The target was a bacterial DUF4326 domain-containing protein.

Target sequence: MTDRPRRIQLSRAKGWRMPDNTVKVDRSTKWGNPYPLQPGRTAEQAVAAFRIHLRETPSLREMAGRELRGKNLACWCPAGAPCHADILLEAANG

Starting minibinder sequence: MSEEEFKALLLAAAKDPEAFERFVDEVVGMLREEERAMGERFSEEELDQYAEYFVEEYGEGLSEEEKDRIVERLKAEIKRRMLQ

In silico complex, binder last:
């Protein structure tokens, strides 16, 4: 595969379909951020918390390298917003 | 407000107008804080995307029909309050 894996934004729009070679990483899956944006936590803080979470959970980091390598990662975060999917892309493909 | 309280408020918002208003208040507050941190206002599209984000990331327990209704109402309310 010659294209680099990228972040995909999930959508509720009618007719929207997930691209091929894409894995959901929202809170419905084991890849979700346990520390999402909420009252009292900004998007950057949520990503920082996820980075620590992944660092402190070696088994999850190892699974990311095996299961997510080469895959696009889909989440609900707005395009361009800080998102834990970026951390997962780094972990899986770096 | 705790994550548990925020989730409970979303679940209540499906049936209780007062809970919906409080949920919108919290969401708008968070989004204004994000705007302040980045020094820039969100576009209409970004606000719509955040409406979907909050409902999907916190909406376990809601049916797809309930999510659709809340998302549409939330999109409208966020934009009404923030696009001035």

All structures and effects on binding described here were predicted by computation rather than measured.

In round 1, the substitution E3L in helix 1 of the binder raised predicted affinity. The glutamate had formed a salt bridge with target R27, whereas the leucine lay against target P36 and Q38. Nonpolar contact with this loop may have been worth more than the ion pair, although contacts also shifted elsewhere, with binder M30 reaching target L37 and binder Y50 leaving it. The E3L design became the parent, the running best on which further substitutions were made.

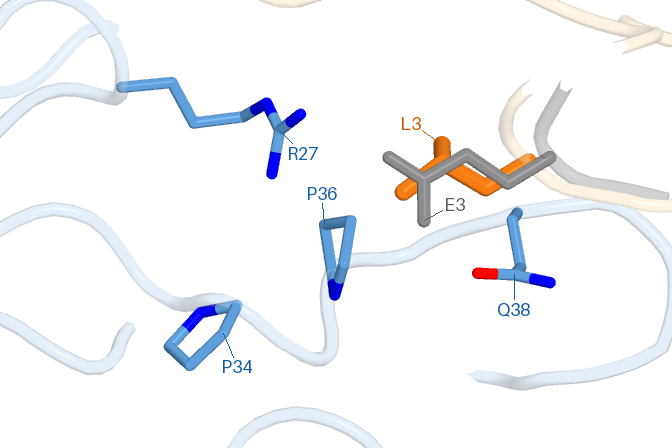
E3L, with the old side chain in gray, the new one in orange, and target R27, P34, P36 and Q38 in blue. Each close-up shows one of several predicted models, with close polar atoms joined by dashes; the text counts only contacts that most of the models share.

Round 2 introduced E34D in helix 2, and predicted affinity fell. Aspartate preserved the contact with target T42 and the hydrogen bond to the backbone of target A43, but no longer packed against A43. Since the charge was unchanged, the extra methylene of glutamate probably supplied useful reach. E34 was retained.

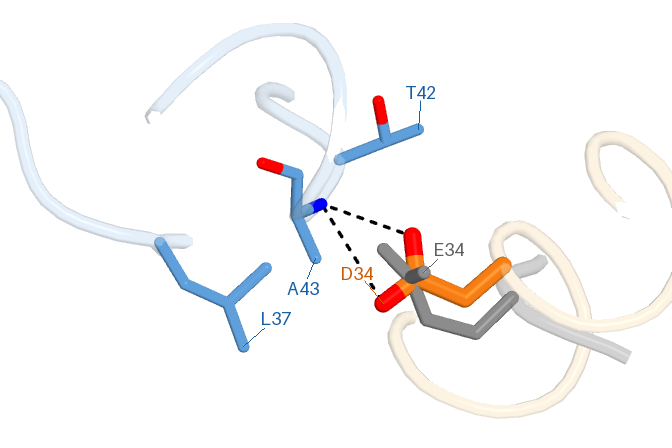
E34D beside target L37, T42 and A43.

E33S, tested in round 3, left predicted affinity about the same. This helix 2 glutamate had only grazed target T42, and serine made no consistent contact with the target. The position appeared to contribute little to the interface, and the parent stayed as it was.

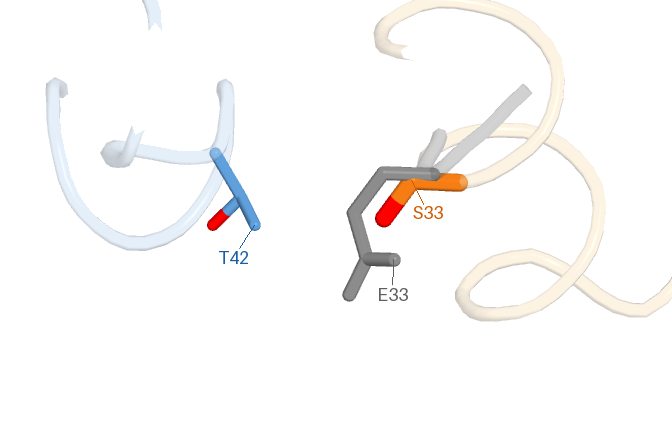
E33S and target T42.

With E57A in round 4, predicted affinity fell sharply. From helix 3, the glutamate had rested against target R27 and W76 and hydrogen-bonded to the R27 backbone. Alanine kept only the hydrogen bond made by the binder's own backbone to R27. The lost side-chain interactions apparently outweighed any relief from removing a negative charge near target D26, and the substitution was dropped.

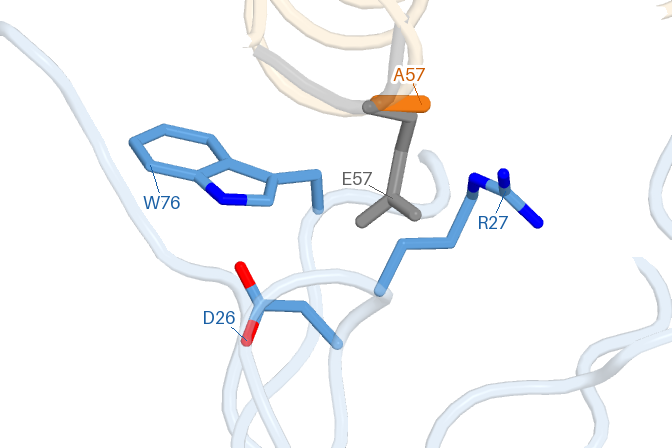
E57A with target D26, R27 and W76.

Round 5 tested E34W, which caused a large fall in predicted affinity. The indole contacted target L37 and T42, but both the packing against target A43 and the hydrogen bond to its backbone disappeared. Together with the milder loss from aspartate, which kept that bond, this suggested that engaging A43 mattered more here than adding hydrophobic bulk. The parent kept its glutamate.

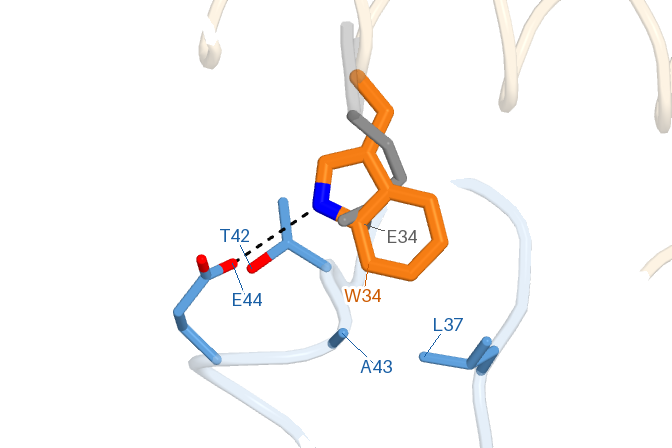
E34W among target L37, T42, A43 and E44.

In round 6, F54E in helix 3 lowered predicted affinity steeply. Phenylalanine had packed against target L37, which glutamate scarcely reached, and binder E57 also lost its hydrogen bond to the backbone of target R27. A carboxylate is a poor partner for a leucine side chain and is costly to remove from water, which probably contributed to the fall. F54 was retained.

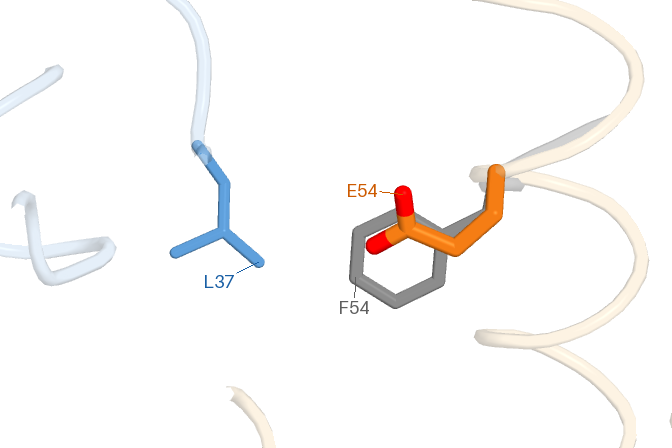
F54E next to target L37.

F6K followed in round 7, and predicted affinity declined. The helix 1 phenylalanine had lain against target P39, while lysine left the proline and only brushed target L37 and Q38. Binder L3 also lost contact with target Q38, as did binder F54 with target L37. A flexible, charged side chain seemed unable to replace the ring within this nonpolar patch, and it was not adopted.

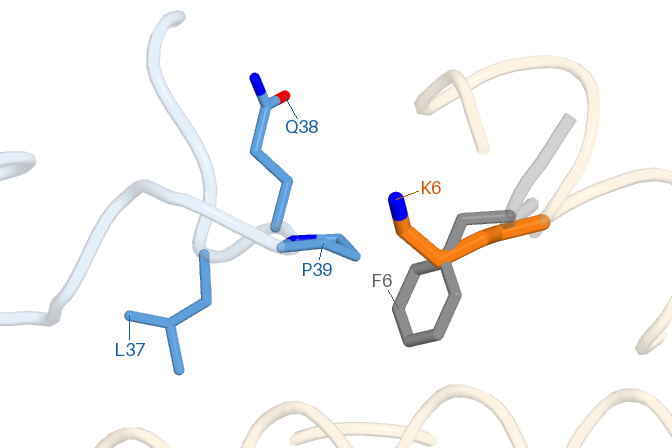
F6K with target L37, Q38 and P39.

Round 8 made the substitution E56D in helix 3, with little effect on predicted affinity. Like glutamate, aspartate formed a salt bridge with target R12 and packed against both R12 and target W76. Either acid apparently had enough reach here, in contrast to binder position 34. The parent was unchanged.

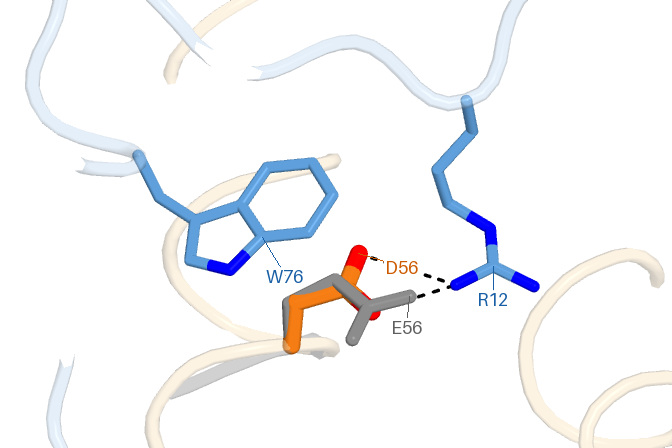
E56D beside target R12 and W76.

When Y53V was introduced in round 9, predicted affinity fell. The helix 3 tyrosine had spanned target L37, W76 and C77, but valine touched only W76. Binder Q49 gained hydrogen bonds to the backbone at target L10 and W76, without making up the difference. The aromatic side chain probably helped by bridging target loops that valine was too short to reach together, and Y53 stayed.

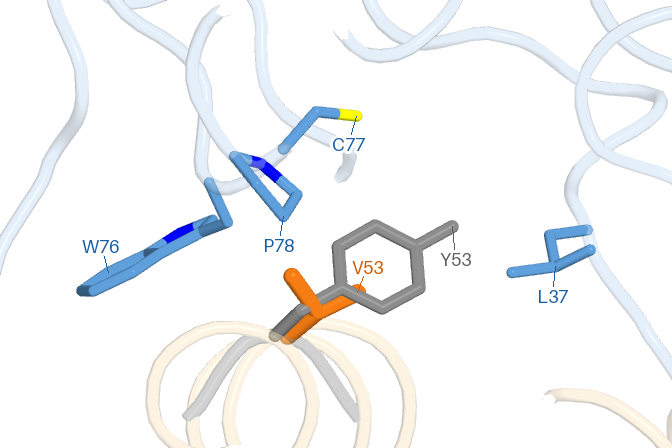
Y53V among target L37, W76, C77 and P78.

In round 10, M30F in helix 2 left predicted affinity essentially level. Both side chains contacted target L37 and Q38, but phenylalanine exchanged target P39 for T42, and binder L3 lost its contact with target Q38. The site seemed to accept either hydrophobic residue, with gains and losses roughly balanced. Methionine was kept.

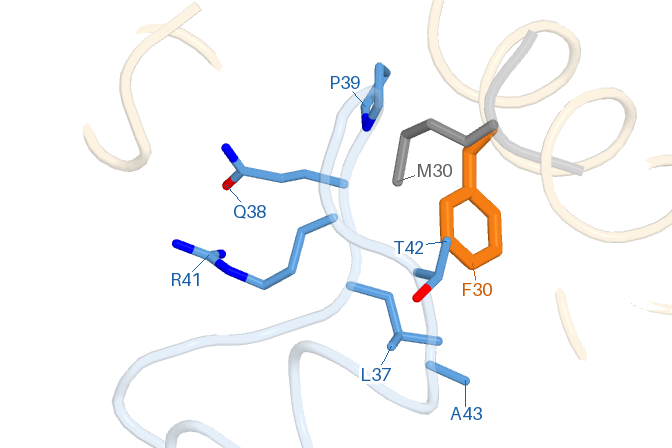
M30F with target L37, Q38, P39, R41, T42 and A43.

Round 11 introduced E46T in helix 3, and predicted affinity rose. Glutamate and threonine alike made only marginal contact with target P78, and no contacts were gained or lost elsewhere. The substitution removed a negative charge and shortened the side chain, but the contacts did not explain the improvement. It was carried forward, giving the parent E3L+E46T.

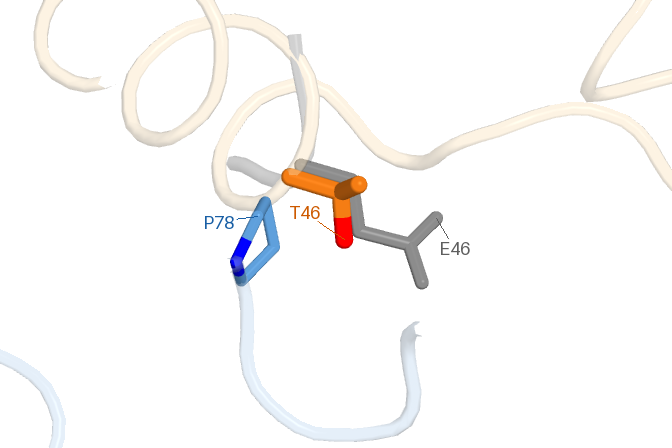
E46T and target P78.

E34D was repeated on this new parent in round 12 and again lowered predicted affinity. As before, aspartate held on to target T42 and the hydrogen bond to the target A43 backbone, while losing its packing against A43. Added contacts elsewhere, including binder T46 with target P78, did not compensate. The repeat supported the inference that side-chain length mattered here, and E34 remained.

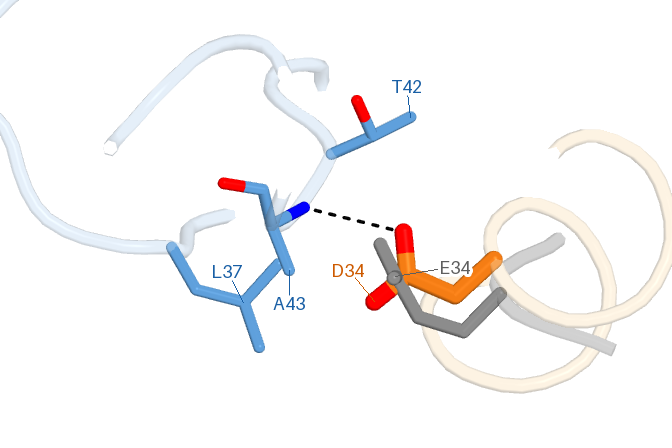
E34D on the E3L+E46T parent, with target L37, T42 and A43.

In round 13, Y58L in helix 3 produced a rise in predicted affinity. Leucine maintained the contact with target P36 but gave up the tyrosine's hydrogen bond to the backbone of target L37. Meanwhile, the backbone of binder M1 formed a hydrogen bond with target Q38, binder F6 reached the same glutamine, and binder E26 met target P39. The smaller side chain may have let this target loop settle more closely against the rest of the binder. The parent became E3L+E46T+Y58L.

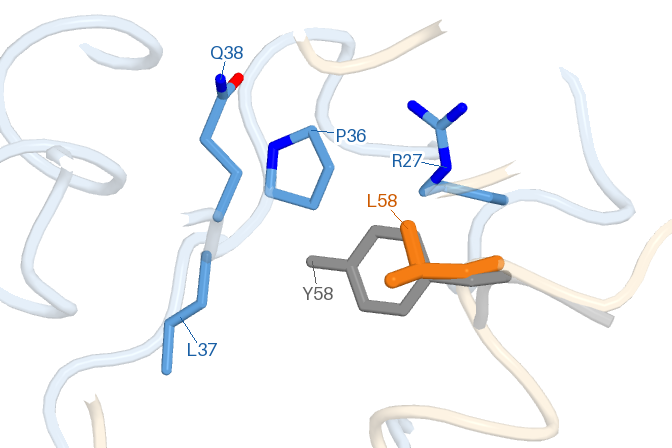
Y58L beside target R27, P36, L37 and Q38.

Round 14 tested F6Y, and predicted affinity dropped. Tyrosine contacted target Q38 and P39 just as phenylalanine did, but binder M1 lost its interactions with both residues, and binder L3 lost Q38. The added hydroxyl may have disturbed the fit of the binder's N-terminus. As with lysine, a more polar side chain fared worse at this position, so F6 was retained.

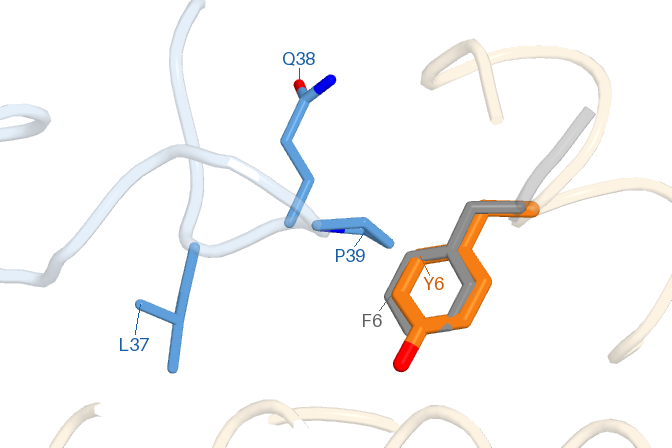
F6Y with target L37, Q38 and P39.

After S2V in round 15, predicted affinity was practically unchanged. In the binder's N-terminal loop, serine and valine each only skimmed target Q38, and the other contacts were unaffected. The side chain was probably too peripheral for added hydrophobicity to matter, and the substitution was not carried forward.

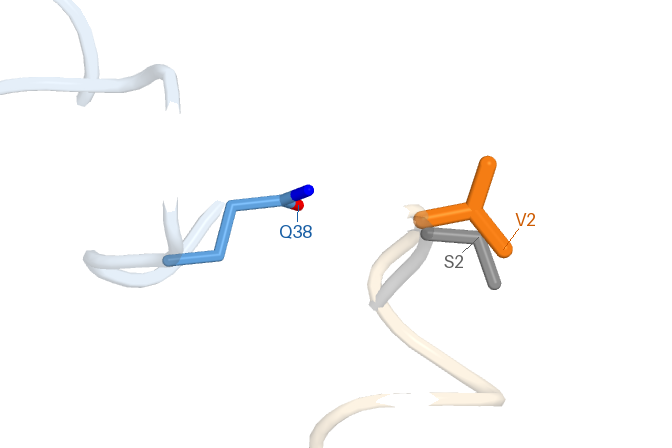
S2V next to target Q38.

Round 16 placed E52D in helix 3, and predicted affinity held roughly steady. Aspartate still lay against target R12 and W76 but lost the hydrogen bond to the R12 backbone. Binder E64 lost its salt bridge and hydrogen bond to R12, and binder E56 its packing there, while binder V71 came into contact. The interactions around this arginine therefore appeared partly redundant. The parent kept E52.

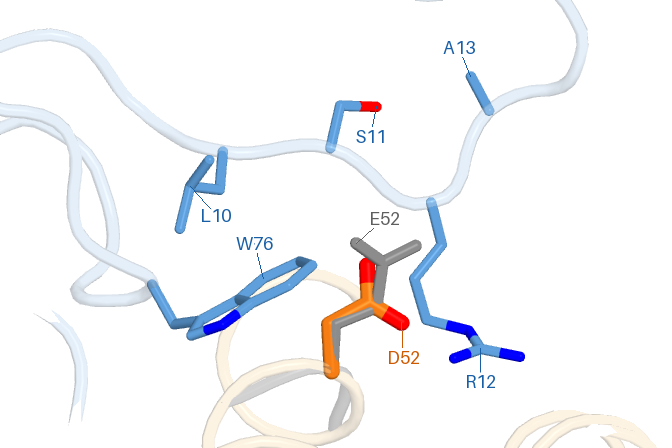
E52D with target L10, S11, R12, A13 and W76.

With L58W in round 17, predicted affinity fell. Tryptophan contacted target P36 and Q38 and restored the hydrogen bond to the target L37 backbone. However, binder M1 lost its interactions with target Q38 and P39, and binder L3 came away from target P36. Both tyrosine and tryptophan made the hydrogen bond yet fared worse than leucine, suggesting that a bulky ring here interfered with neighboring binder contacts. L58 was retained.

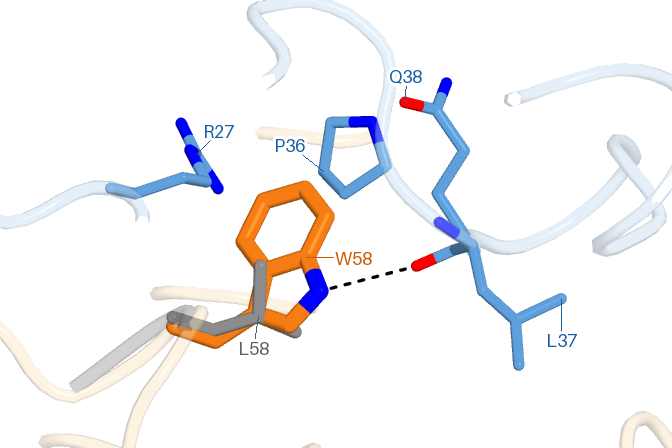
L58W beside target R27, P36, L37 and Q38.

The best design overall was E3L+E46T+Y58L, which had a confidently modelled interface and a much higher predicted affinity than the starting design.

Final sequence: MSLEEFKALLLAAAKDPEAFERFVDEVVGMLREEERAMGERFSEETLDQYAEYFVEELGEGLSEEEKDRIVERLKAEIKRRMLQ

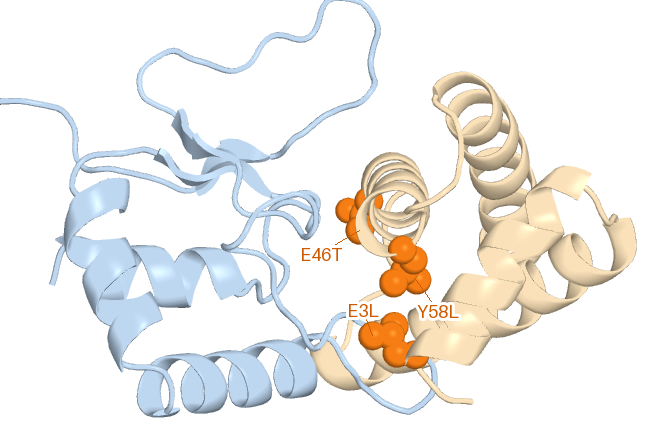
The final complex, with the target in pale blue, the binder in pale orange and the side chains from E3L+E46T+Y58L as orange spheres.

Overall, the predictions favored a binder that covered the target loop from P36 to P39 with nonpolar side chains. On the binder, this meant leucine at positions 3 and 58, phenylalanine at 6 and 54, and methionine or phenylalanine at 30, with tyrosine at 53 linking target L37 to W76 and C77. Glutamate was preferred at binder positions 34 and 57, where it combined packing with hydrogen bonds to the target backbone at A43 and R27, respectively. Near target R12, either acid served at binder positions 52 and 56. The peripheral binder positions 2 and 33 tolerated the substitutions tried, and threonine was favored at 46 for no evident structural reason.

The predictions disfavored adding charge at binder position 6 or 54, adding even a hydroxyl at 6, shortening the side chain at 34, 53 or 57, and placing a large aromatic residue at 34 or 58. An extra hydrogen bond or salt bridge did not by itself raise predicted affinity, and beside target P36 a compact leucine was preferred to either.